# Matching an antibody to a (2Fe-2S)-binding protein

The site on this (2Fe-2S)-binding protein posed a mixed chemical problem. Its leucines and alanines offered nonpolar surface, but beside them lay carboxylates and histidines, which are costly to remove from water unless they find polar partners. An antibody Fv had to accommodate both kinds of group.

Target sequence: MNAVIQINSADAREYVRGDDGWFAIGSLDEVFGARACRGIDIEGVKIGLFRVDDEIHALDDICTHGAALLSDGEFEGHEVECPLHAGLVDVRTGRALAAPVSRDTRHHETRVEADVLFVRVQP

Starting Fv: VH: QVQLVQSGAEVKKPGASVKVSCKASGYTFTKFFIHWVRQAPGQGLEWMGRILGYYGKTKYAPRLQDRVTMTRDTSTSTVYMELSSLRSEDTAVYYCARNDDDPSGFKYWGQGTTVTVSS VL: DVVMTQSPLSLPVTLGQPASISCKSSQSLVNRYGYTALNWFQQRPGQSPRRLIYEASNRASGVPDRFSGSGSGTDFTLKISRVEAEDVGVYYCMQTSKTPYTFGQGTRLEIK

All structures and outcomes below were computed, and none was measured in a laboratory. Numbering runs sequentially along each chain; antibody residues are labelled heavy or light, and all others belong to the target.

In the starting model, heavy CDR-H1 and CDR-H2 covered target Leu88 and Leu97 through Ala99, while heavy Arg50, Lys57 and Lys59 paired with target Glu81, Glu79 and Glu74, respectively. Light CDR-L1 reached from target Asp72 to Leu84 and His85. Each candidate was built on the working design, the best sequence up to that point.

## Candidate 1

For the binder carrying heavy K31Y/Y54D/D102W and light Y35S, predicted association was disfavored relative to the starting design. Heavy Tyr54 had contacted target Arg95 and Leu97, and light Tyr35 had rested against Leu84 and His85. Exchanging these rings for small polar groups may have sacrificed packing, but no reliable pose emerged to show it.

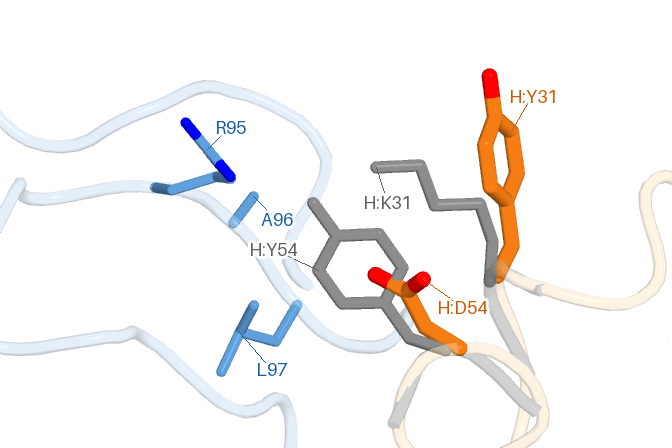
Heavy K31Y/Y54D overlaid on the earlier pose near target Arg95, Ala96 and Leu97, with old side chains gray, new ones orange and target residues blue. Throughout, dashed lines are the polar contacts of just the one model drawn; some don't hold up in repeat predictions, and the text doesn't count them.

## Candidate 2

With light Y33I/Y35I, the binder was predicted to bind less tightly. Besides packing, light Tyr33 had hydrogen-bonded to target Asp72 and the Leu69 backbone. An isoleucine side chain is nonpolar and cannot make such bonds, a plausible cause, although the variant's placement was uncertain and both tyrosines changed together.

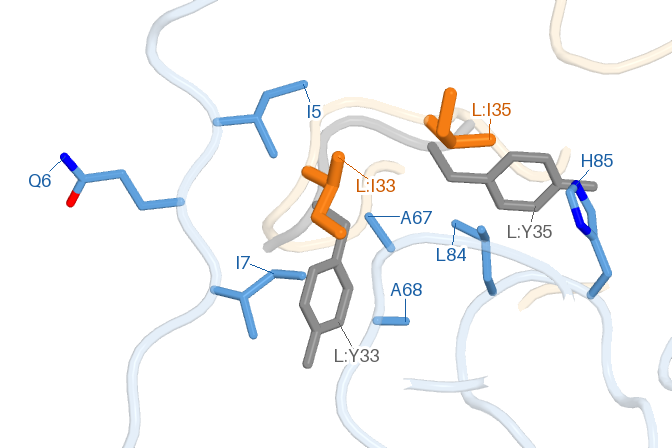
Light Y33I/Y35I overlaid on the earlier pose near target Ile7, Ala68, Leu84 and His85.

## Candidate 3

Computed binding after heavy Y54W and light R32F/Y35W/E55S was weaker. Light Arg32 had formed a salt bridge with target Asp72, and light Glu55, in CDR-L2, a hydrogen bond with His85. Added aromatic bulk presumably could not compensate for removing these partners, though the new contacts could not be modelled reliably.

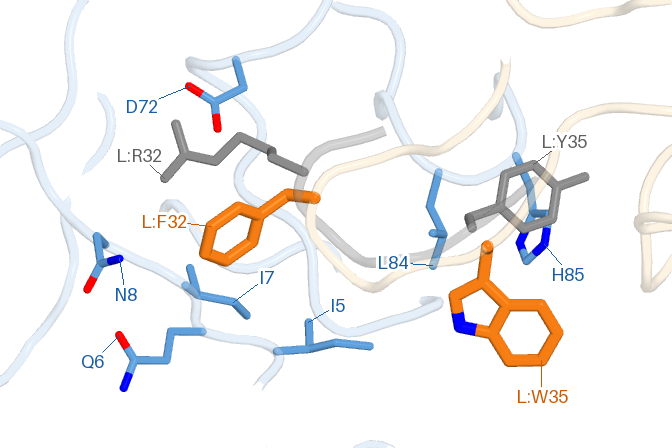
Light R32F/Y35W overlaid on the earlier pose near target Asn8, Asp72, Leu84 and His85.

## Candidate 4

On making heavy K31F and light N31P, predicted binding went down. Heavy Lys31 had bonded backbone to backbone with target Ala99, while light Asn31 had only grazed Pro83 and Leu84. Proline might have distorted CDR-L1, but without a dependable pose the cause remained open.

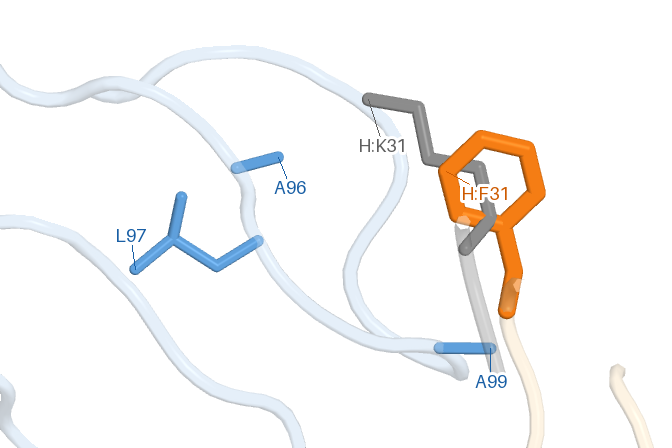
Heavy K31F beside target Ala96, Leu97 and Ala99.

## Candidate 5

For the binder carrying heavy K31R/P103T, modelled association was favored over the starting design. Heavy Arg31 kept the backbone bond to target Ala99, packed against Ala96 and added hydrogen bonds to the Ala96 and Val101 backbone, a task suited to its guanidinium group. In CDR-H3, heavy Thr103 met His85 where proline had made no lasting contact, and heavy Asp102 gained a backbone hydrogen bond to His65. Either replacement could have been responsible, and both entered the working design.

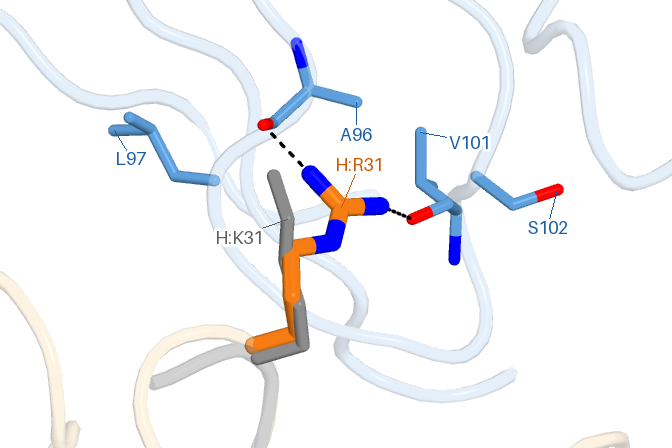
Heavy K31R beside target Ala96, Leu97, Val101 and Ser102.

## Candidate 6

With heavy K59S/S104G and light R32Q/Y33T, the binder was expected to bind far less tightly. The replacements removed the charges facing target Glu74 and Asp72, the serine side chain against His85 and the ring lying on Ile7, Ala68, Pro83 and Leu84. No trustworthy pose resulted, so cumulative loss of contacts was only a likely explanation.

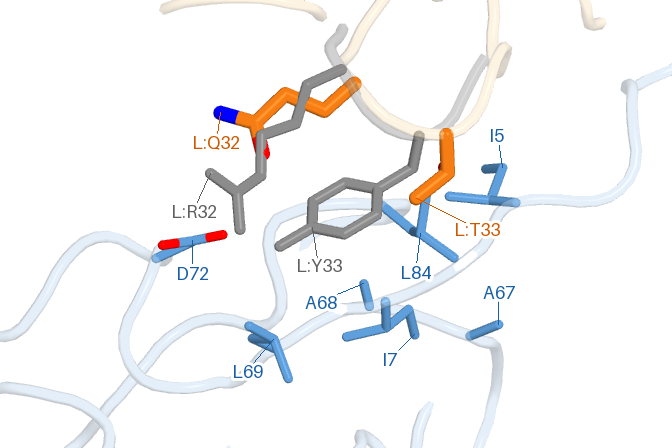
Light R32Q/Y33T overlaid on the earlier pose near target Ile7, Ala68, Leu69 and Asp72.

## Candidate 7

Predicted binding after heavy S104N and light T99K was much stronger. Heavy Asn104 lay against target His85, as serine had. In CDR-L3, light Lys99 replaced an unengaged threonine and formed salt bridges with Glu74 and Glu81, while heavy Lys59 released Glu74. A cation between neighboring carboxylates offered an attractive explanation, though it was not tested alone. Both replacements were carried forward.

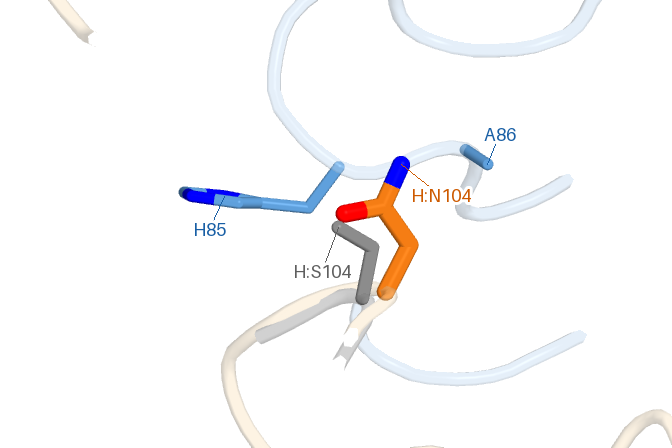
Heavy S104N beside target His85 and Ala86.

## Candidate 8

On making heavy F32W/Y55D/D102P and light Y35L, computed binding went down. Heavy Trp32, heavy Pro102 and light Leu35 preserved their predecessors' contacts. Heavy Asp55, however, gave up tyrosine's packing against target Leu97 and brought a negative charge near Glu79. Repulsion there may have outweighed contacts gained elsewhere.

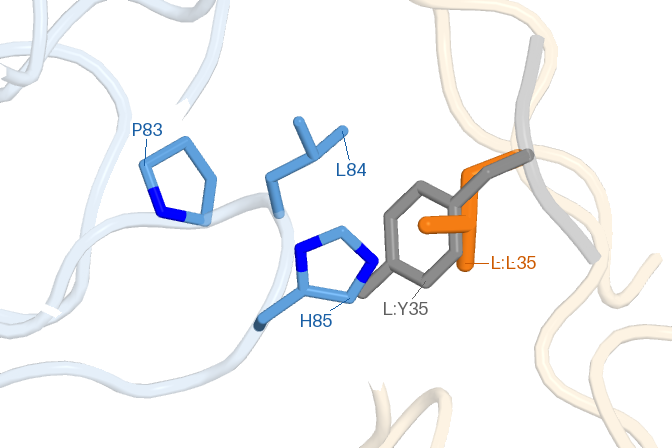
Light Y35L beside target Pro83, Leu84 and His85.

## Candidate 9

For the binder carrying heavy T103G and light K99T, predicted association was disfavored relative to the working design. Light position 99 lost its bridges to target Glu74 and Glu81, although heavy Lys59 recovered Glu74. Heavy Gly103 merely brushed His85, and heavy Asn104 also lost its packing there. Lost charge pairing, looser CDR-H3 packing or both could have accounted for the decline.

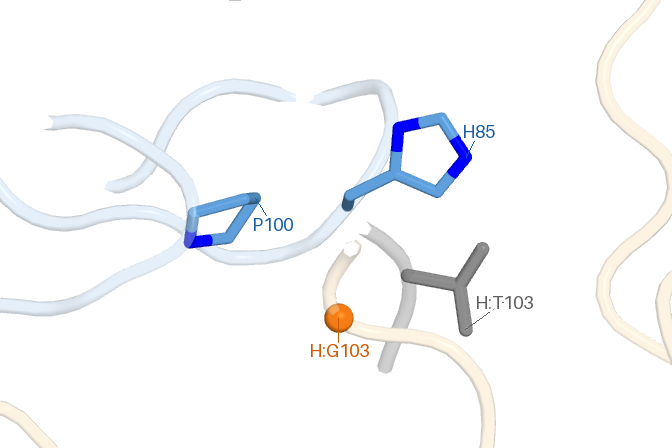
Heavy T103G beside target His85 and Pro100.

## Candidate 10

With light K98Q, the binder was predicted to bind about as tightly. Neither side chain at this CDR-L3 position engaged the target steadily, suggesting that positive charge counted for little without a nearby partner. The working design kept its lysine.

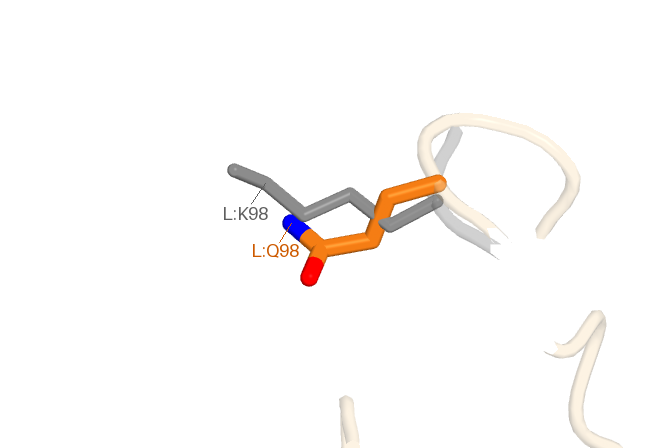
Light K98Q, with no target residue near enough to be drawn.

## Candidate 11

Modelled binding after heavy Y55H was stronger. In CDR-H2, tyrosine had leaned on target Leu97, whereas histidine packed against Glu79 and hydrogen-bonded to it. Heavy Tyr54 took up contact with Leu97, while heavy Lys57 lost its Glu76 bridge and Glu79 packing. This single replacement suggested that a compact donor fitted Glu79 better than the longer tyrosine or the like-charged aspartate, and it joined the working design.

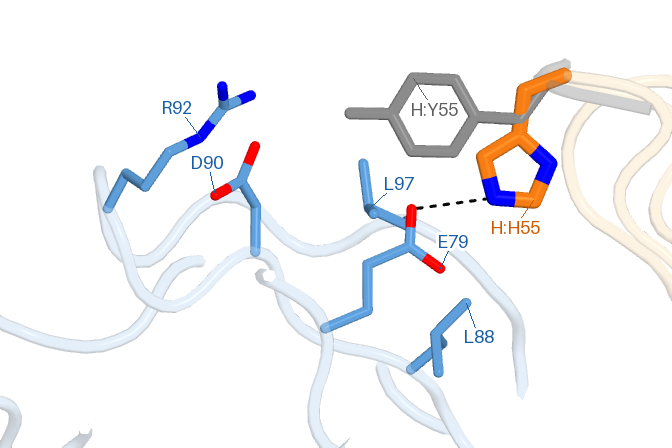
Heavy Y55H beside target Glu79, Leu88 and Leu97.

## Candidate 12

On making heavy Y54E/T58A and light V30L/Y35H, predicted binding went up. Heavy Glu54 lost tyrosine's contact with target Leu97, light His35 stayed against Leu84, and the other replaced positions remained unengaged. Elsewhere, heavy Phe33 and Leu52 gained packing on target Leu88 and Leu97, and heavy Lys59 exchanged Glu76 for Glu81. The direct contacts did not explain the gain, which may have been indirect. All four replacements were retained.

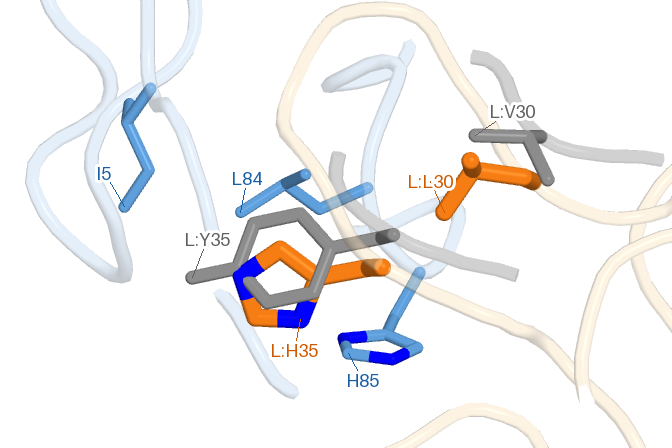
Light V30L/Y35H near target Ile5, Leu84 and His85.

## Candidate 13

For the binder carrying light R32K/A60S, computed association was on par with the working design. Light Lys32 preserved the salt bridge to target Asp72, and light position 60, in CDR-L2, made no steady contact before or after. Neither replacement was adopted.

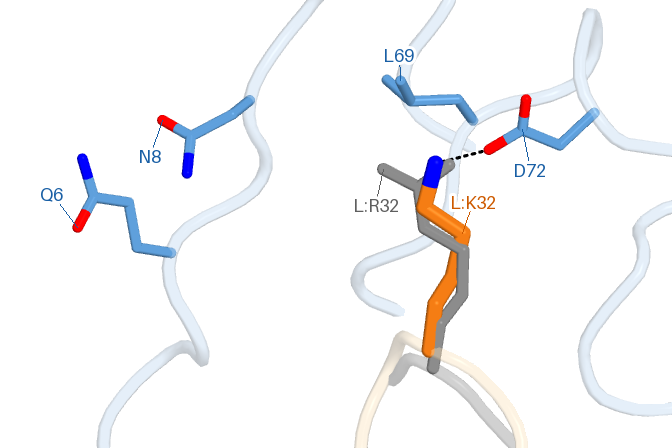
Light R32K beside target Gln6, Asn8, Leu69 and Asp72.

## Candidate 14

With light R32K alone, the binder was expected to bind about as tightly. Lysine again paired with target Asp72 and here also packed against it, implying that the charge mattered more than the group bearing it. Arginine stayed in the working design.

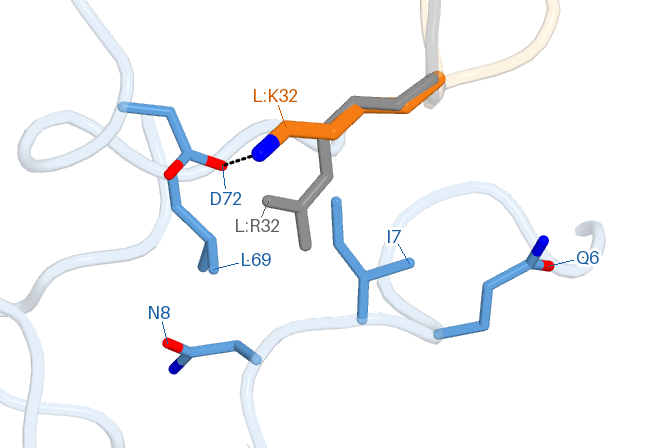
Light R32K among target Gln6, Ile7, Asn8, Leu69 and Asp72.

## Candidate 15

Predicted binding after heavy H55Y and light N31E/H35Y/K99P was much weaker. Heavy Tyr55 packed against target Glu79 and Leu97 but lacked histidine's hydrogen bond, and light Pro99 abandoned Glu74 and Glu81. Light Glu31 found no partner, while light Tyr35 added contact with His85. The extra packing apparently could not offset the polar losses, though no single replacement could be blamed.

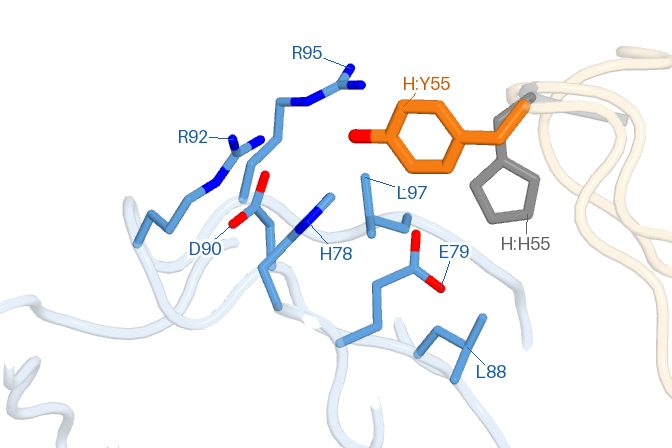
Heavy H55Y beside target Glu79, Leu88, Arg95 and Leu97.

## Candidate 16

On making heavy D101K and light R32H, modelled binding went down. Heavy position 101 only skimmed target Ala99 and Pro100 in either form. Light His32, probably neutral, made a hydrogen bond to Asp72 in place of the salt bridge. That loss was consistent with lysine being tolerated there, although the charge reversal in CDR-H3 may also have contributed.

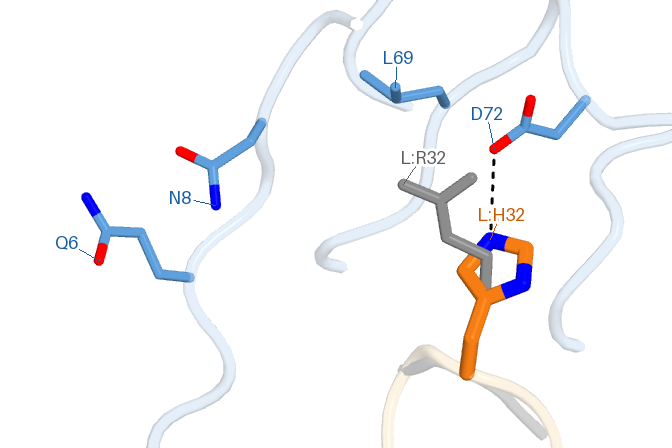
Light R32H beside target Gln6, Asn8, Leu69 and Asp72.

## Candidate 17

For the binder carrying light N31S/R32K, predicted association was on par with the working design. Light Ser31, like asparagine, lay at the fringe of target Leu84, and light Lys32 maintained the Asp72 bridge. The chemistry was largely conserved, and the working design stood.

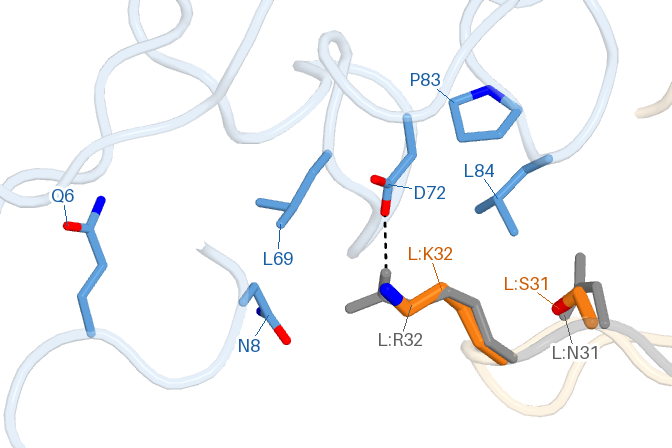
Light N31S/R32K near target Asn8, Asp72, Pro83 and Leu84.

## The resulting design and the site's preferences

The best design was candidate 12, carrying heavy K31R/Y54E/Y55H/T58A/P103T/S104N and light V30L/Y35H/T99K. Its interface was modelled with confidence, and its predicted binding was far stronger than at the start.

Final Fv: VH: QVQLVQSGAEVKKPGASVKVSCKASGYTFTRFFIHWVRQAPGQGLEWMGRILGEHGKAKYAPRLQDRVTMTRDTSTSTVYMELSSLRSEDTAVYYCARNDDDTNGFKYWGQGTTVTVSS VL: DVVMTQSPLSLPVTLGQPASISCKSSQSLLNRYGHTALNWFQQRPGQSPRRLIYEASNRASGVPDRFSGSGSGTDFTLKISRVEAEDVGVYYCMQTSKKPYTFGQGTRLEIK

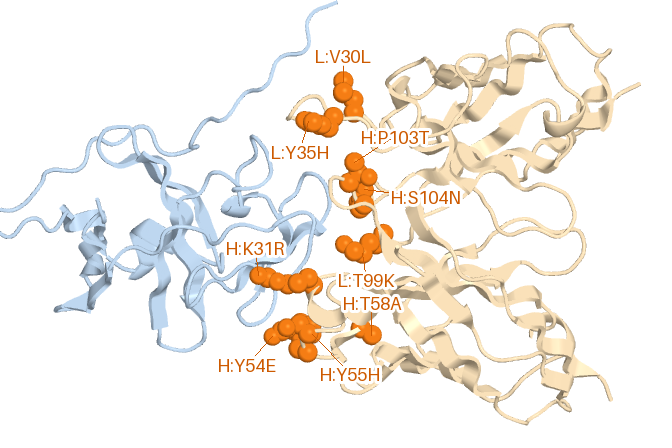
The whole final complex, with the target pale blue, the binder pale orange and side chains that differ from the start as orange spheres.

The predictions favored well-placed partners for the target's carboxylates: lysine at light 99 alongside heavy Arg50 and Lys59 for target Glu74 and Glu81, arginine or lysine at light 32 for Asp72, and histidine at heavy 55 alongside heavy Lys57 for Glu79. Among the retained replacements, only heavy Y55H was shown to help by itself.

Around these pairs, the favored models kept nonpolar heavy Phe32, Phe33 and Leu52 over the target's leucine and alanine patch, with heavy Arg31 bonding to its backbone. Light Tyr33 supplied both a ring and hydrogen bonds, light His35 covered target Leu84, and polar heavy Thr103, heavy Asn104 and light Glu55 surrounded target His85.

The predictions disfavored combinations that removed the cation at light 32 or 99, replaced light Tyr33 with a smaller branched residue, put glycine at heavy 103 or 104, or set an acid at heavy 55, facing target Glu79.